# Mutating a minibinder against a ChrR-like cupin domain-containing protein

The target is a ChrR-like cupin domain-containing protein.

Target sequence: MRKPELEFHLPDAPWTAPPAAGPGVEERVLAEDPERGCRTALVRWAPGTDTSDQGVARHDFWEEVYLVEGTLHDLTLNQTFTTGMYACRPPNMPHGPWTTETGVTMLVITYP

Starting binder: GVEAHYRRKYEKGKITEEQLEEYIAAWREFFAVEEAAESLSAEELLEKLEKFEEKGKDAKPSMKKAANNFVNTLRALIREKLR

In silico complex, binder last:
């Protein structure tokens, strides 16, 4: 199945808790093409979320992230990022681990 | 950083002193290996990997995913060095 052709609309996909994501993480898939490995989702982390138990992330796909609302603290860089900031991670770029005191909502786009 | 994060958890009573020491030691060792990866031989990296694999078998539940992540990261670094 390929990504749908959708004009401007209010997303109505439910927030779901992915099994691998840990407590306080929910996502709302906006568009997806599993055959090509492309996905666009809103992801939100509850206040107090802490991913230090997961180590430093790396994955072999591209990931773009736009911070829609809230703050995100990178424990390795010792930096706090906030609403409006953007990251483009090429395959295997190390990132995180993370905390958020306020919670954070992100637009996340992944592809090969 | 990661160390300050775990110290704060200890101060809030969320982890024990023993857990704090274990977590800090694990993260320090991982970052030291990752930082030195270009200067270490493939054999030295393999020795570090074996150590991390052994520790991962006994990792506490709260660090299990991180321990697995450290191992997978070292495997990737070894593959890059052998290329």
């Amino acid at each position: 199945m390929r990504k749908p052709e959708l004009e401007f609309h209010l997303p109505d996909a439910p927030w779901t808790a992915p099994p691998a994501a840990g407590p306080g993480v929910e996502e709302r898939v906006l568009a997806e093409d599993p055959e090509r490995g492309c996905r666009t989702a809103l992801v939100r982390w509850a206040p107090g979320t802490d991913t230090s138990d997961q180590g430093v992330a790396r994955h072999d796909f591209w990931e773009e992230v736009y911070l829609v609302e809230g703050t995100l603290h990178d424990l390795t860089l010792n930096q706090t990022f906030t609403t409006g900031m953007y990251a483009c991670r090429p395959p295997n770029m190390p990132h995180g681990p993370w905390t958020t005191e306020t919670g954070v909502t992100m637009l996340v786009i992944t592809y090969p | 950083g990661v160390e300050a994060h775990y110290r704060r958890k200890y101060e809030k009573g969320k982890i024990t002193e023993e857990q704090l020491e274990e977590y800090i030691a694990a993260w320090r060792e991982f970052f030291a290996v990752e930082e030195a990866a270009e200067s270490l031989s493939a054999e030295e990296l393999l020795e570090k990997l074996e150590k991390f694999e052994e520790k991962g078998k006994d990792a506490k539940p709260s660090m299990k995913k991180a321990a697995n992540n450290f191992v997978n990261t070292l495997r990737a670094l070894i593959r890059e060095k052998l290329r």

All structures and binding effects here are computational predictions, not measurements.

## 1. Phe30Asn

Binder Phe30, in helix 2, only grazes target Val56. Replacing it is expected to help, and this design becomes the parent sequence.

Asn30 has no lasting contact, but binder Tyr23 now packs on target Asp53, while binder Lys65 and Asn69 hydrogen bond to the backbone of target Ala20 and Gln54, respectively. Binder Val2, Tyr6 and Trp27 each lose an interaction. Removing the ring may let the helices settle differently.

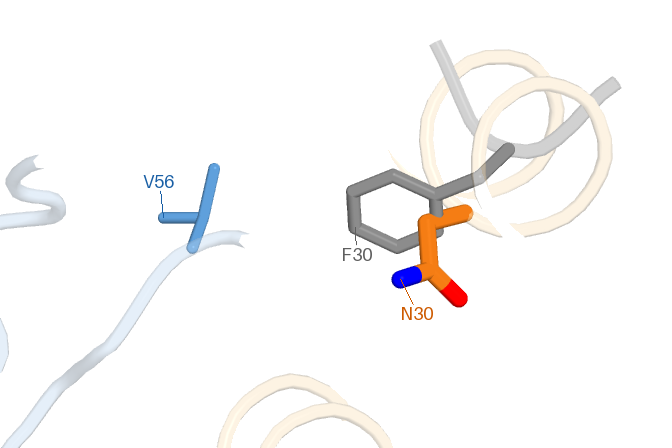
Phe30Asn near target Val56, with the old side chain gray, the new one orange and target residues blue. Dashes in these pictures mark polar contacts in a single prediction; only those that persist from model to model count as bonds in the text.

## 2. Ala66Gly

In helix 4, binder Ala66 rests against target Gln54. The glycine design ranks higher and is carried forward.

Gly66 merely brushes target Asp53 and Gln54, so the contacts do not explain the gain.

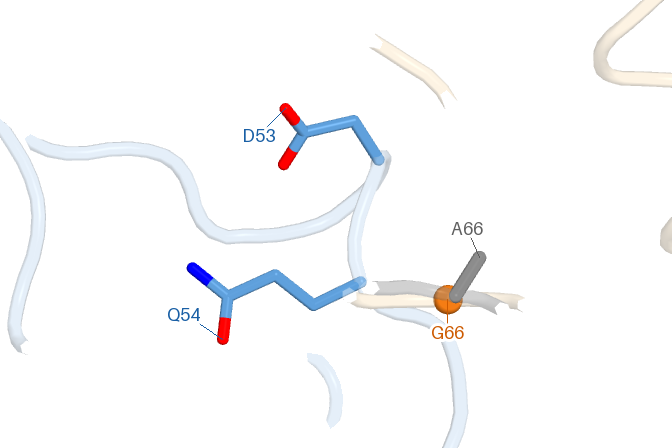
Ala66Gly beside target Asp53 and Gln54.

## 3. Asn69Met

Binder Asn69, also in helix 4, hydrogen bonds to the backbone of target Gln54 and packs on Val56 and Ala57. The predicted effect is strongly negative.

No reliable binding pose emerges. Exposed target backbone probably needs a polar partner here, and methionine cannot replace the amide's hydrogen bond.

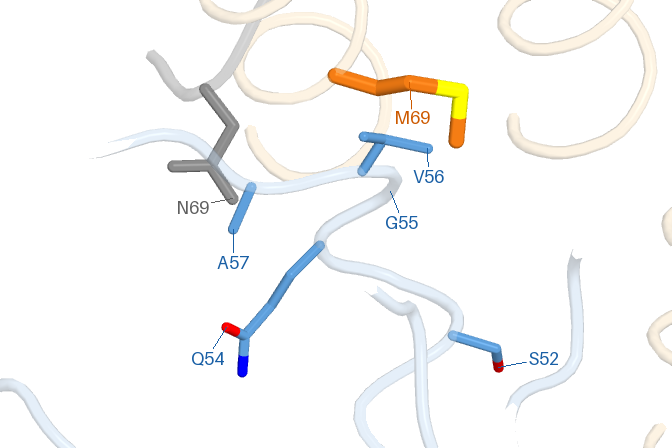
Asn69Met overlaid on the parent's pose, along target Gln54 to Ala57.

## 4. Tyr6Phe + Glu34Asn + Thr73Ser

Binder Tyr6, in helix 1, packs on target Ser52 and hydrogen bonds to its backbone. Binder Glu34 (helix 2) forms a salt bridge with target Arg58, which binder Thr73 (helix 4) also packs on and hydrogen bonds to. The combination is inferior by the score.

Phe6 keeps only the packing. Asn34 and Ser73 both hydrogen bond to target Arg58, and Asn34 touches Val56. However, the pose shifts, and helix 4 loses contacts with target Ala57 and Asn92. No single mutation can be blamed.

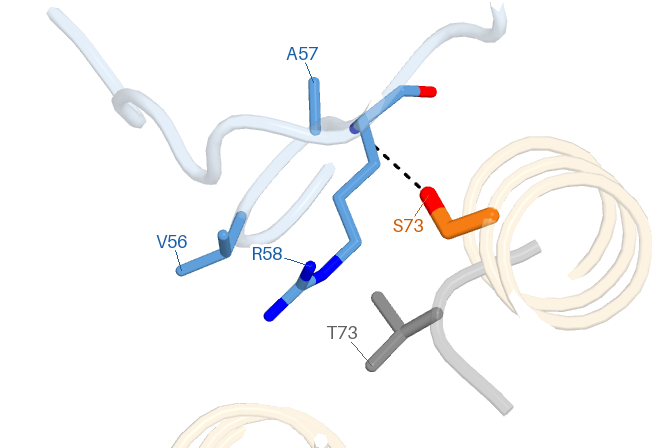
Thr73Ser near target Val56, Ala57 and Arg58.

## 5. Glu34Lys

This reverses the charge of binder Glu34, the salt bridge partner of target Arg58. It is expected to hurt badly.

The binder cannot be placed with confidence, most likely because an attraction has become a repulsion.

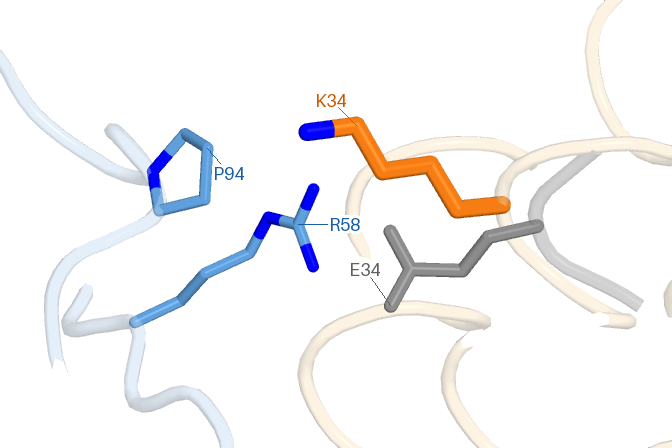
Glu34Lys superimposed on the parent's pose, near target Arg58 and Pro94.

## 6. Tyr23Leu

Binder Tyr23, in helix 2, lies against target Asp53. The predicted effect is neutral, and tyrosine stays.

Leucine makes the same contact, suggesting that neither the ring nor the hydroxyl is essential.

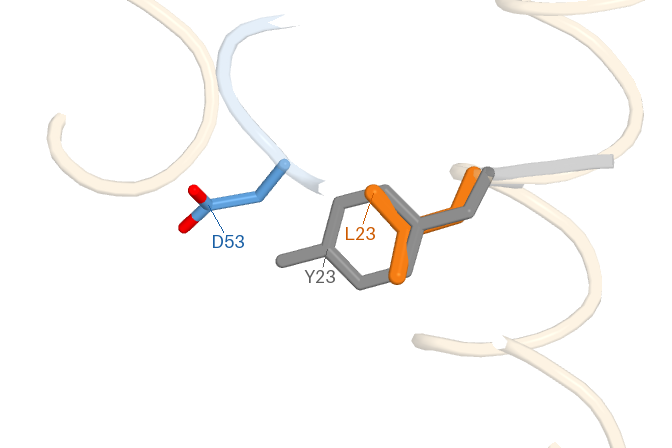
Tyr23Leu against target Asp53.

## 7. Arg79Tyr

Near the end of helix 4, binder Arg79 hydrogen bonds to target Asn92. The design ranks about level with the parent sequence and is not kept.

Tyr79 finds no regular partner, so that peripheral bond appears dispensable.

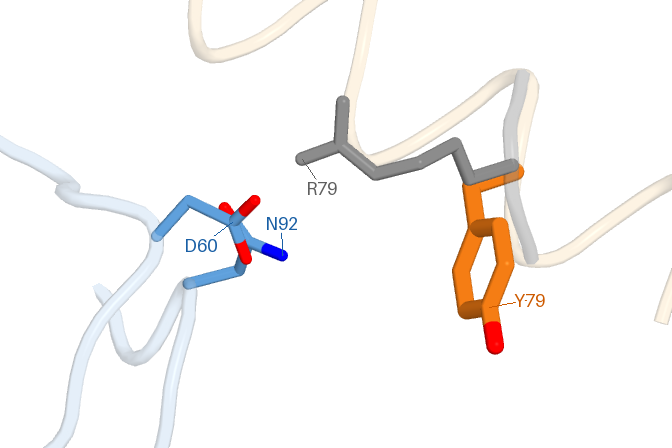
Arg79Tyr near target Asp60 and Asn92.

## 8. Lys65Tyr

From helix 4, binder Lys65 hydrogen bonds to the backbone of target Ala20 and packs on Gln54. Tyrosine ranks much lower.

The ring hardly reaches target Asp53, and a new backbone hydrogen bond from binder Gly66 to that residue does not compensate. This acidic, polar patch probably prefers a flexible, positively charged donor.

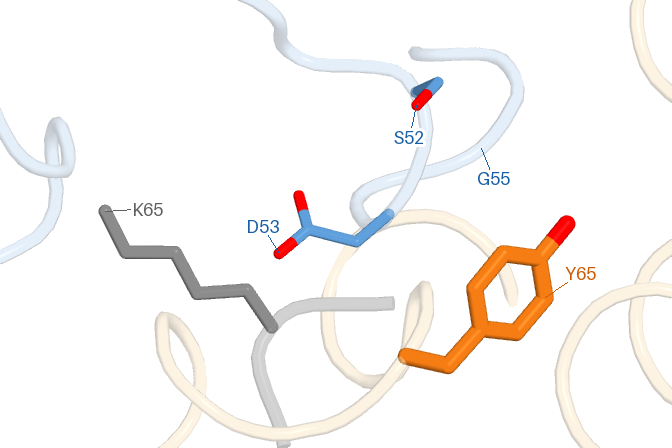
Lys65Tyr near target Ser52, Asp53 and Gly55, with the parent binder overlaid on the new pose.

## 9. Glu34Ser + Lys65Met + Ala76Ile

In the parent sequence, Glu34 pairs with target Arg58, Lys65 contacts target Ala20 and Gln54, and Ala76 (helix 4) packs on target Asn92. This design is far inferior by the score.

There is no trustworthy pose. Removing two charged anchors at once is a plausible cause, though the bulkier Ile76 could also contribute.

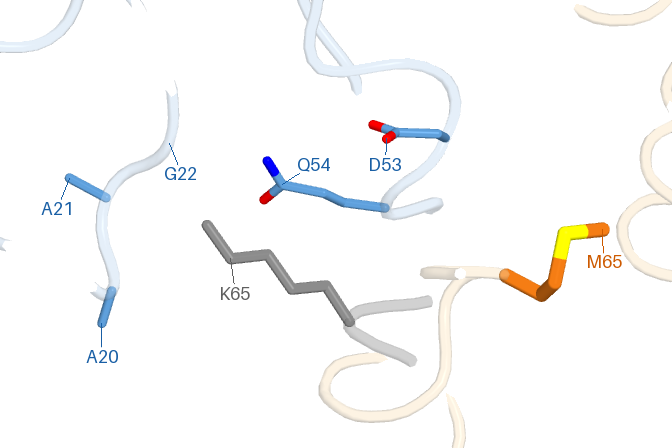
Lys65Met placed on the parent's pose, near target Ala20, Asp53 and Gln54.

## 10. Asn69Leu + Ala76Lys + Arg79Pro

All three sit in binder helix 4, where Asn69 bonds to the backbone of target Gln54, and Ala76 and Arg79 contact target Asn92. Together they are expected to hurt severely.

Again the prediction settles on no dependable pose. Leucine, like methionine, lacks the amide at position 69, and proline may disrupt the helix, but these effects cannot be separated.

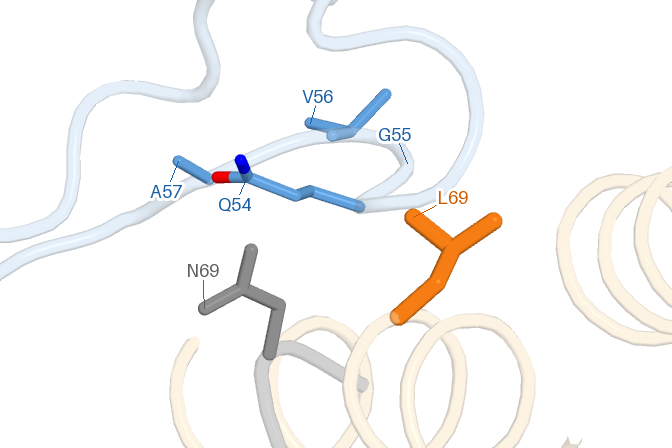
Asn69Leu overlaid on the parent's pose, beside target Gln54 to Ala57.

## 11. Gly66Asn

Binder Gly66 sits just within reach of target Asp53 and Gln54. The ranking is essentially unchanged, so glycine remains.

Asn66 packs on target Gln54, as alanine did. Since a larger residue fits, glycine's earlier advantage is unlikely to be a simple matter of space.

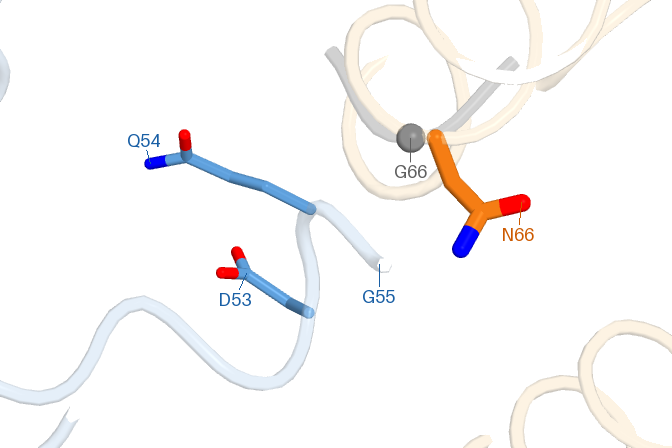
Gly66Asn next to target Asp53, Gln54 and Gly55.

## 12. Lys65Phe

Binder Lys65 links to the backbone of target Ala20 and leans on Gln54. With phenylalanine, the predicted effect is sharply negative.

Phe65 packs on target Asp53, and binder Gly66 again gains a backbone hydrogen bond there. Both aromatics fare poorly, which points to the loss of lysine's charge and reach.

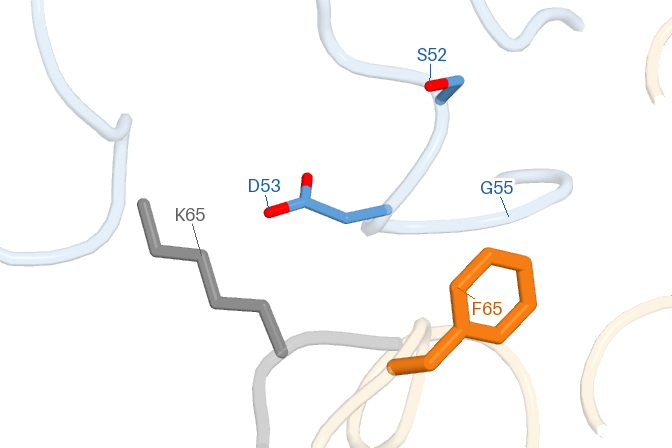
Lys65Phe near target Ser52, Asp53 and Gly55, with the parent binder superimposed on the new pose.

## 13. Glu34Ser + Ser62Ala + Arg79Gln

Binder Glu34 pairs with target Arg58, binder Ser62 (helix 4) skims target Asp53, and binder Arg79 bonds to target Asn92. The design ranks lower.

Ala62 still skims Asp53, while Ser34 and Gln79 make no persistent contacts. Binder Tyr23 and Asn69 also lose packing on target Asp53 and Ala57, respectively. Because Arg79 was replaceable earlier, the lost salt bridge is the leading suspect, though it is not isolated.

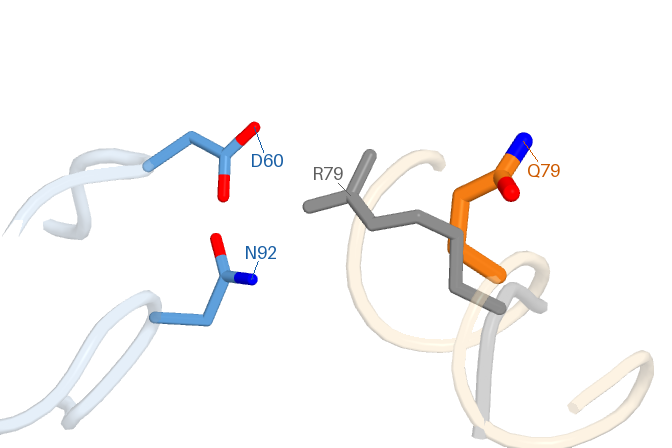
Arg79Gln near target Asp60 and Asn92.

## 14. His5Asn

Binder His5, in helix 1, hydrogen bonds to target Asp50 and packs on both Asp50 and Leu75. Asparagine is inferior by the score.

Asn5 bonds to target Asp50 and Ser52 and still touches Leu75, but no longer packs on Asp50. The ring's broader surface may be worth more than an extra hydrogen bond.

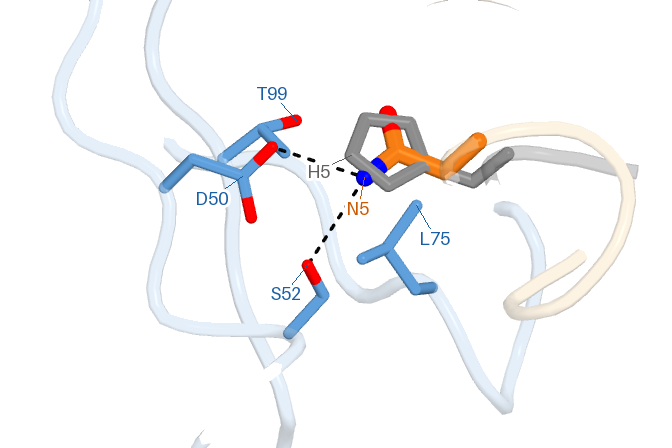
His5Asn among target Asp50, Ser52, Leu75 and Thr99.

## 15. Glu34Arg

Here arginine replaces the binder glutamate that pairs with target Arg58. It ranks far below the parent sequence.

Arg34 makes only glancing contact with target Val56. As with lysine, repulsion from Arg58 is the likely explanation.

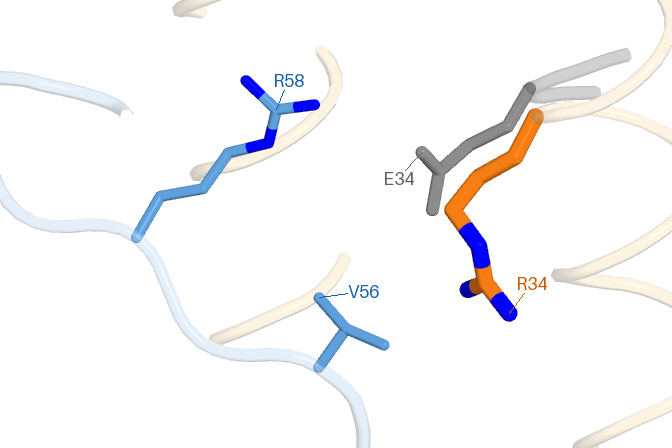
Glu34Arg near target Val56 and Arg58.

## 16. Tyr6Phe + Glu34Asn + Lys65Arg

Binder Tyr6 bonds to the backbone of target Ser52, binder Glu34 pairs with target Arg58, and binder Lys65 contacts target Ala20 and Gln54. The combination is far superior by the score and becomes the parent sequence.

Arg65 forms a salt bridge with target Asp53, hydrogen bonds to the backbone of Ala21 and Asp50, and packs on Gly22 and Gln54. Phe6 packs on target Ser52 and Asp53, while Asn34 hydrogen bonds to target Arg58 and touches Val56. Binder Trp27 and Asn30 gain packing on target Gly55, and Asn30 bonds to the Val56 backbone. Binder Ala76 and Arg79 let go of target Asn92.

Design 4 shares two of these mutations, so arginine, whose guanidinium can serve several acceptors at once, is a plausible driver. That design also carried Thr73Ser, however, so the comparison is not clean.

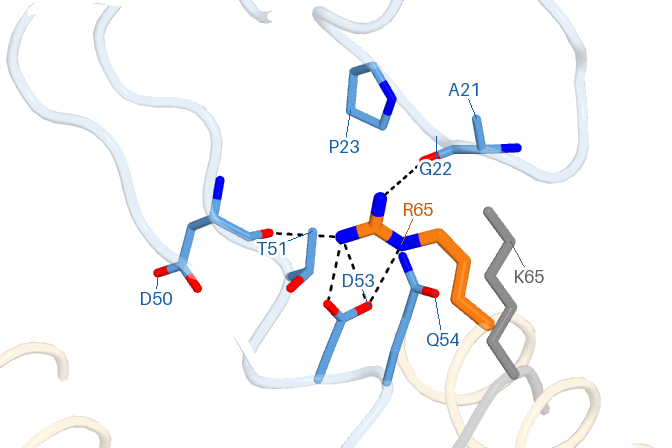
Lys65Arg among target Ala21, Gly22, Asp50, Asp53 and Gln54.

## 17. Val71Ile

Binder Val71, in helix 4, has no sustained contact with the target. The mutation is expected to make little difference, and valine is retained.

Ile71 makes no lasting contact either, as might be expected for a conservative change off the interface.

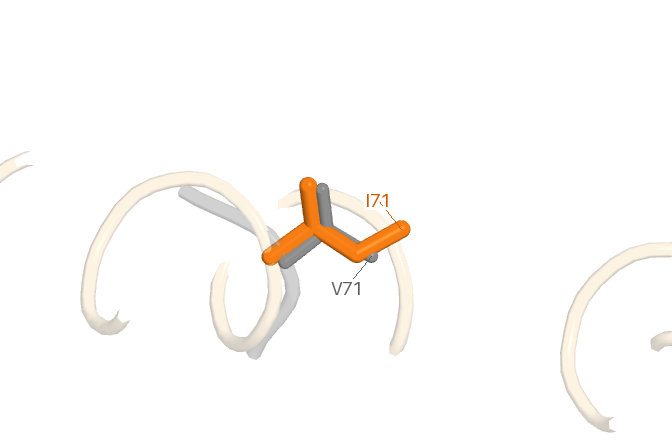
Val71Ile, with no target residue close enough to show.

## 18. Trp27Ala

Binder Trp27, in helix 2, covers target Gly55, Val56 and Pro97. The predicted effect is heavily negative.

The binder adopts a different pose, with Ala27 scarcely reaching target Val56 and Thr76. The indole probably provides a hydrophobic anchor that a methyl group cannot.

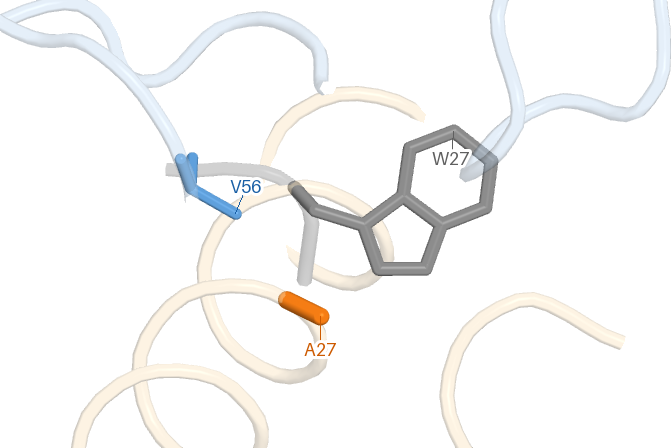
Trp27Ala near target Val56, with the parent binder overlaid on the new pose.

## 19. Phe6Tyr

Binder Phe6 packs on target Ser52 and Asp53. Restoring tyrosine is expected to hurt, so phenylalanine stays.

Tyr6 hydrogen bonds to both target residues, but binder Tyr23, Arg65 and Asn69 lose packing on target Asp53, Gly22 and Ala57, respectively. Satisfying the hydroxyl may pull the wider interface out of register.

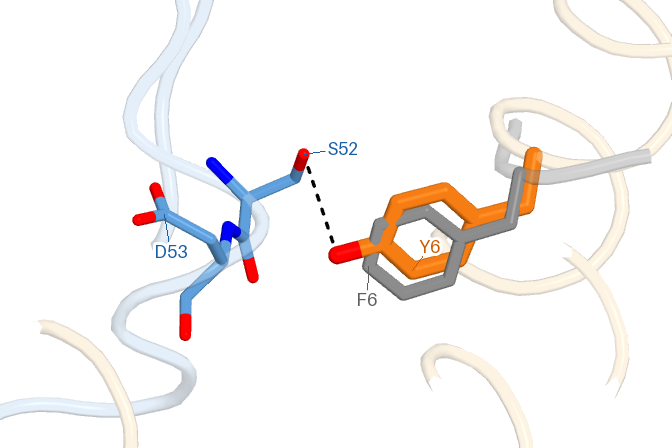
Phe6Tyr beside target Ser52 and Asp53.

## The best design and what the target wants

Design 16 is the best overall, carrying Tyr6Phe + Phe30Asn + Glu34Asn + Lys65Arg + Ala66Gly. It ranks far above the starting binder, with a confidently predicted interface.

Final binder: GVEAHFRRKYEKGKITEEQLEEYIAAWRENFAVNEAAESLSAEELLEKLEKFEEKGKDAKPSMKRGANNFVNTLRALIREKLR

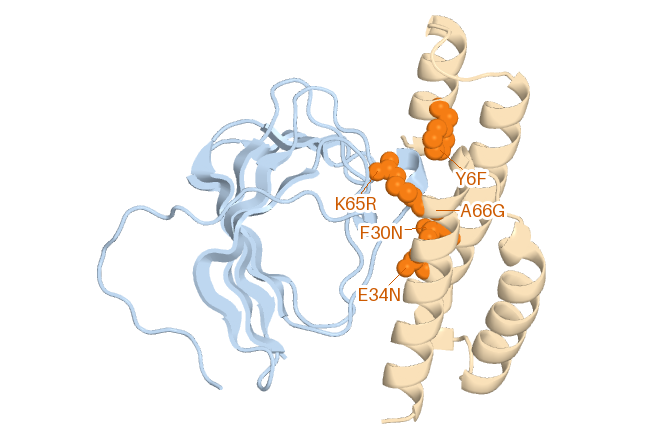
The final complex, with the target pale blue, the binder pale orange and side chains that differ from the start as orange spheres.

The predictions favor a binder that grips the target from Asp50 to Arg58, largely through exposed backbone. Binder position 65 needs a long, positively charged donor, with arginine in the best design. Position 69 favors asparagine for backbone hydrogen bonding, and position 27 favors tryptophan over target Gly55, Val56 and Pro97. Facing target Arg58, position 34 suits a hydrogen bond acceptor such as asparagine or glutamate.

Around these anchors, the predictions prefer histidine at binder position 5, phenylalanine at 6 in the final context, asparagine at 30, and glycine or asparagine at 66. Positions 23, 71 and 79 tolerate the single substitutions tried, although in the final model Arg79 joins binder Arg83 in forming salt bridges with target Asp60.

The changes to avoid are a positive charge at binder position 34, aromatics at 65, hydrophobic replacements at 69 and loss of the large ring at 27. Extra hydrogen bonds alone do not improve predicted binding, and at positions 5 and 6 they come with lost packing and a lower rank.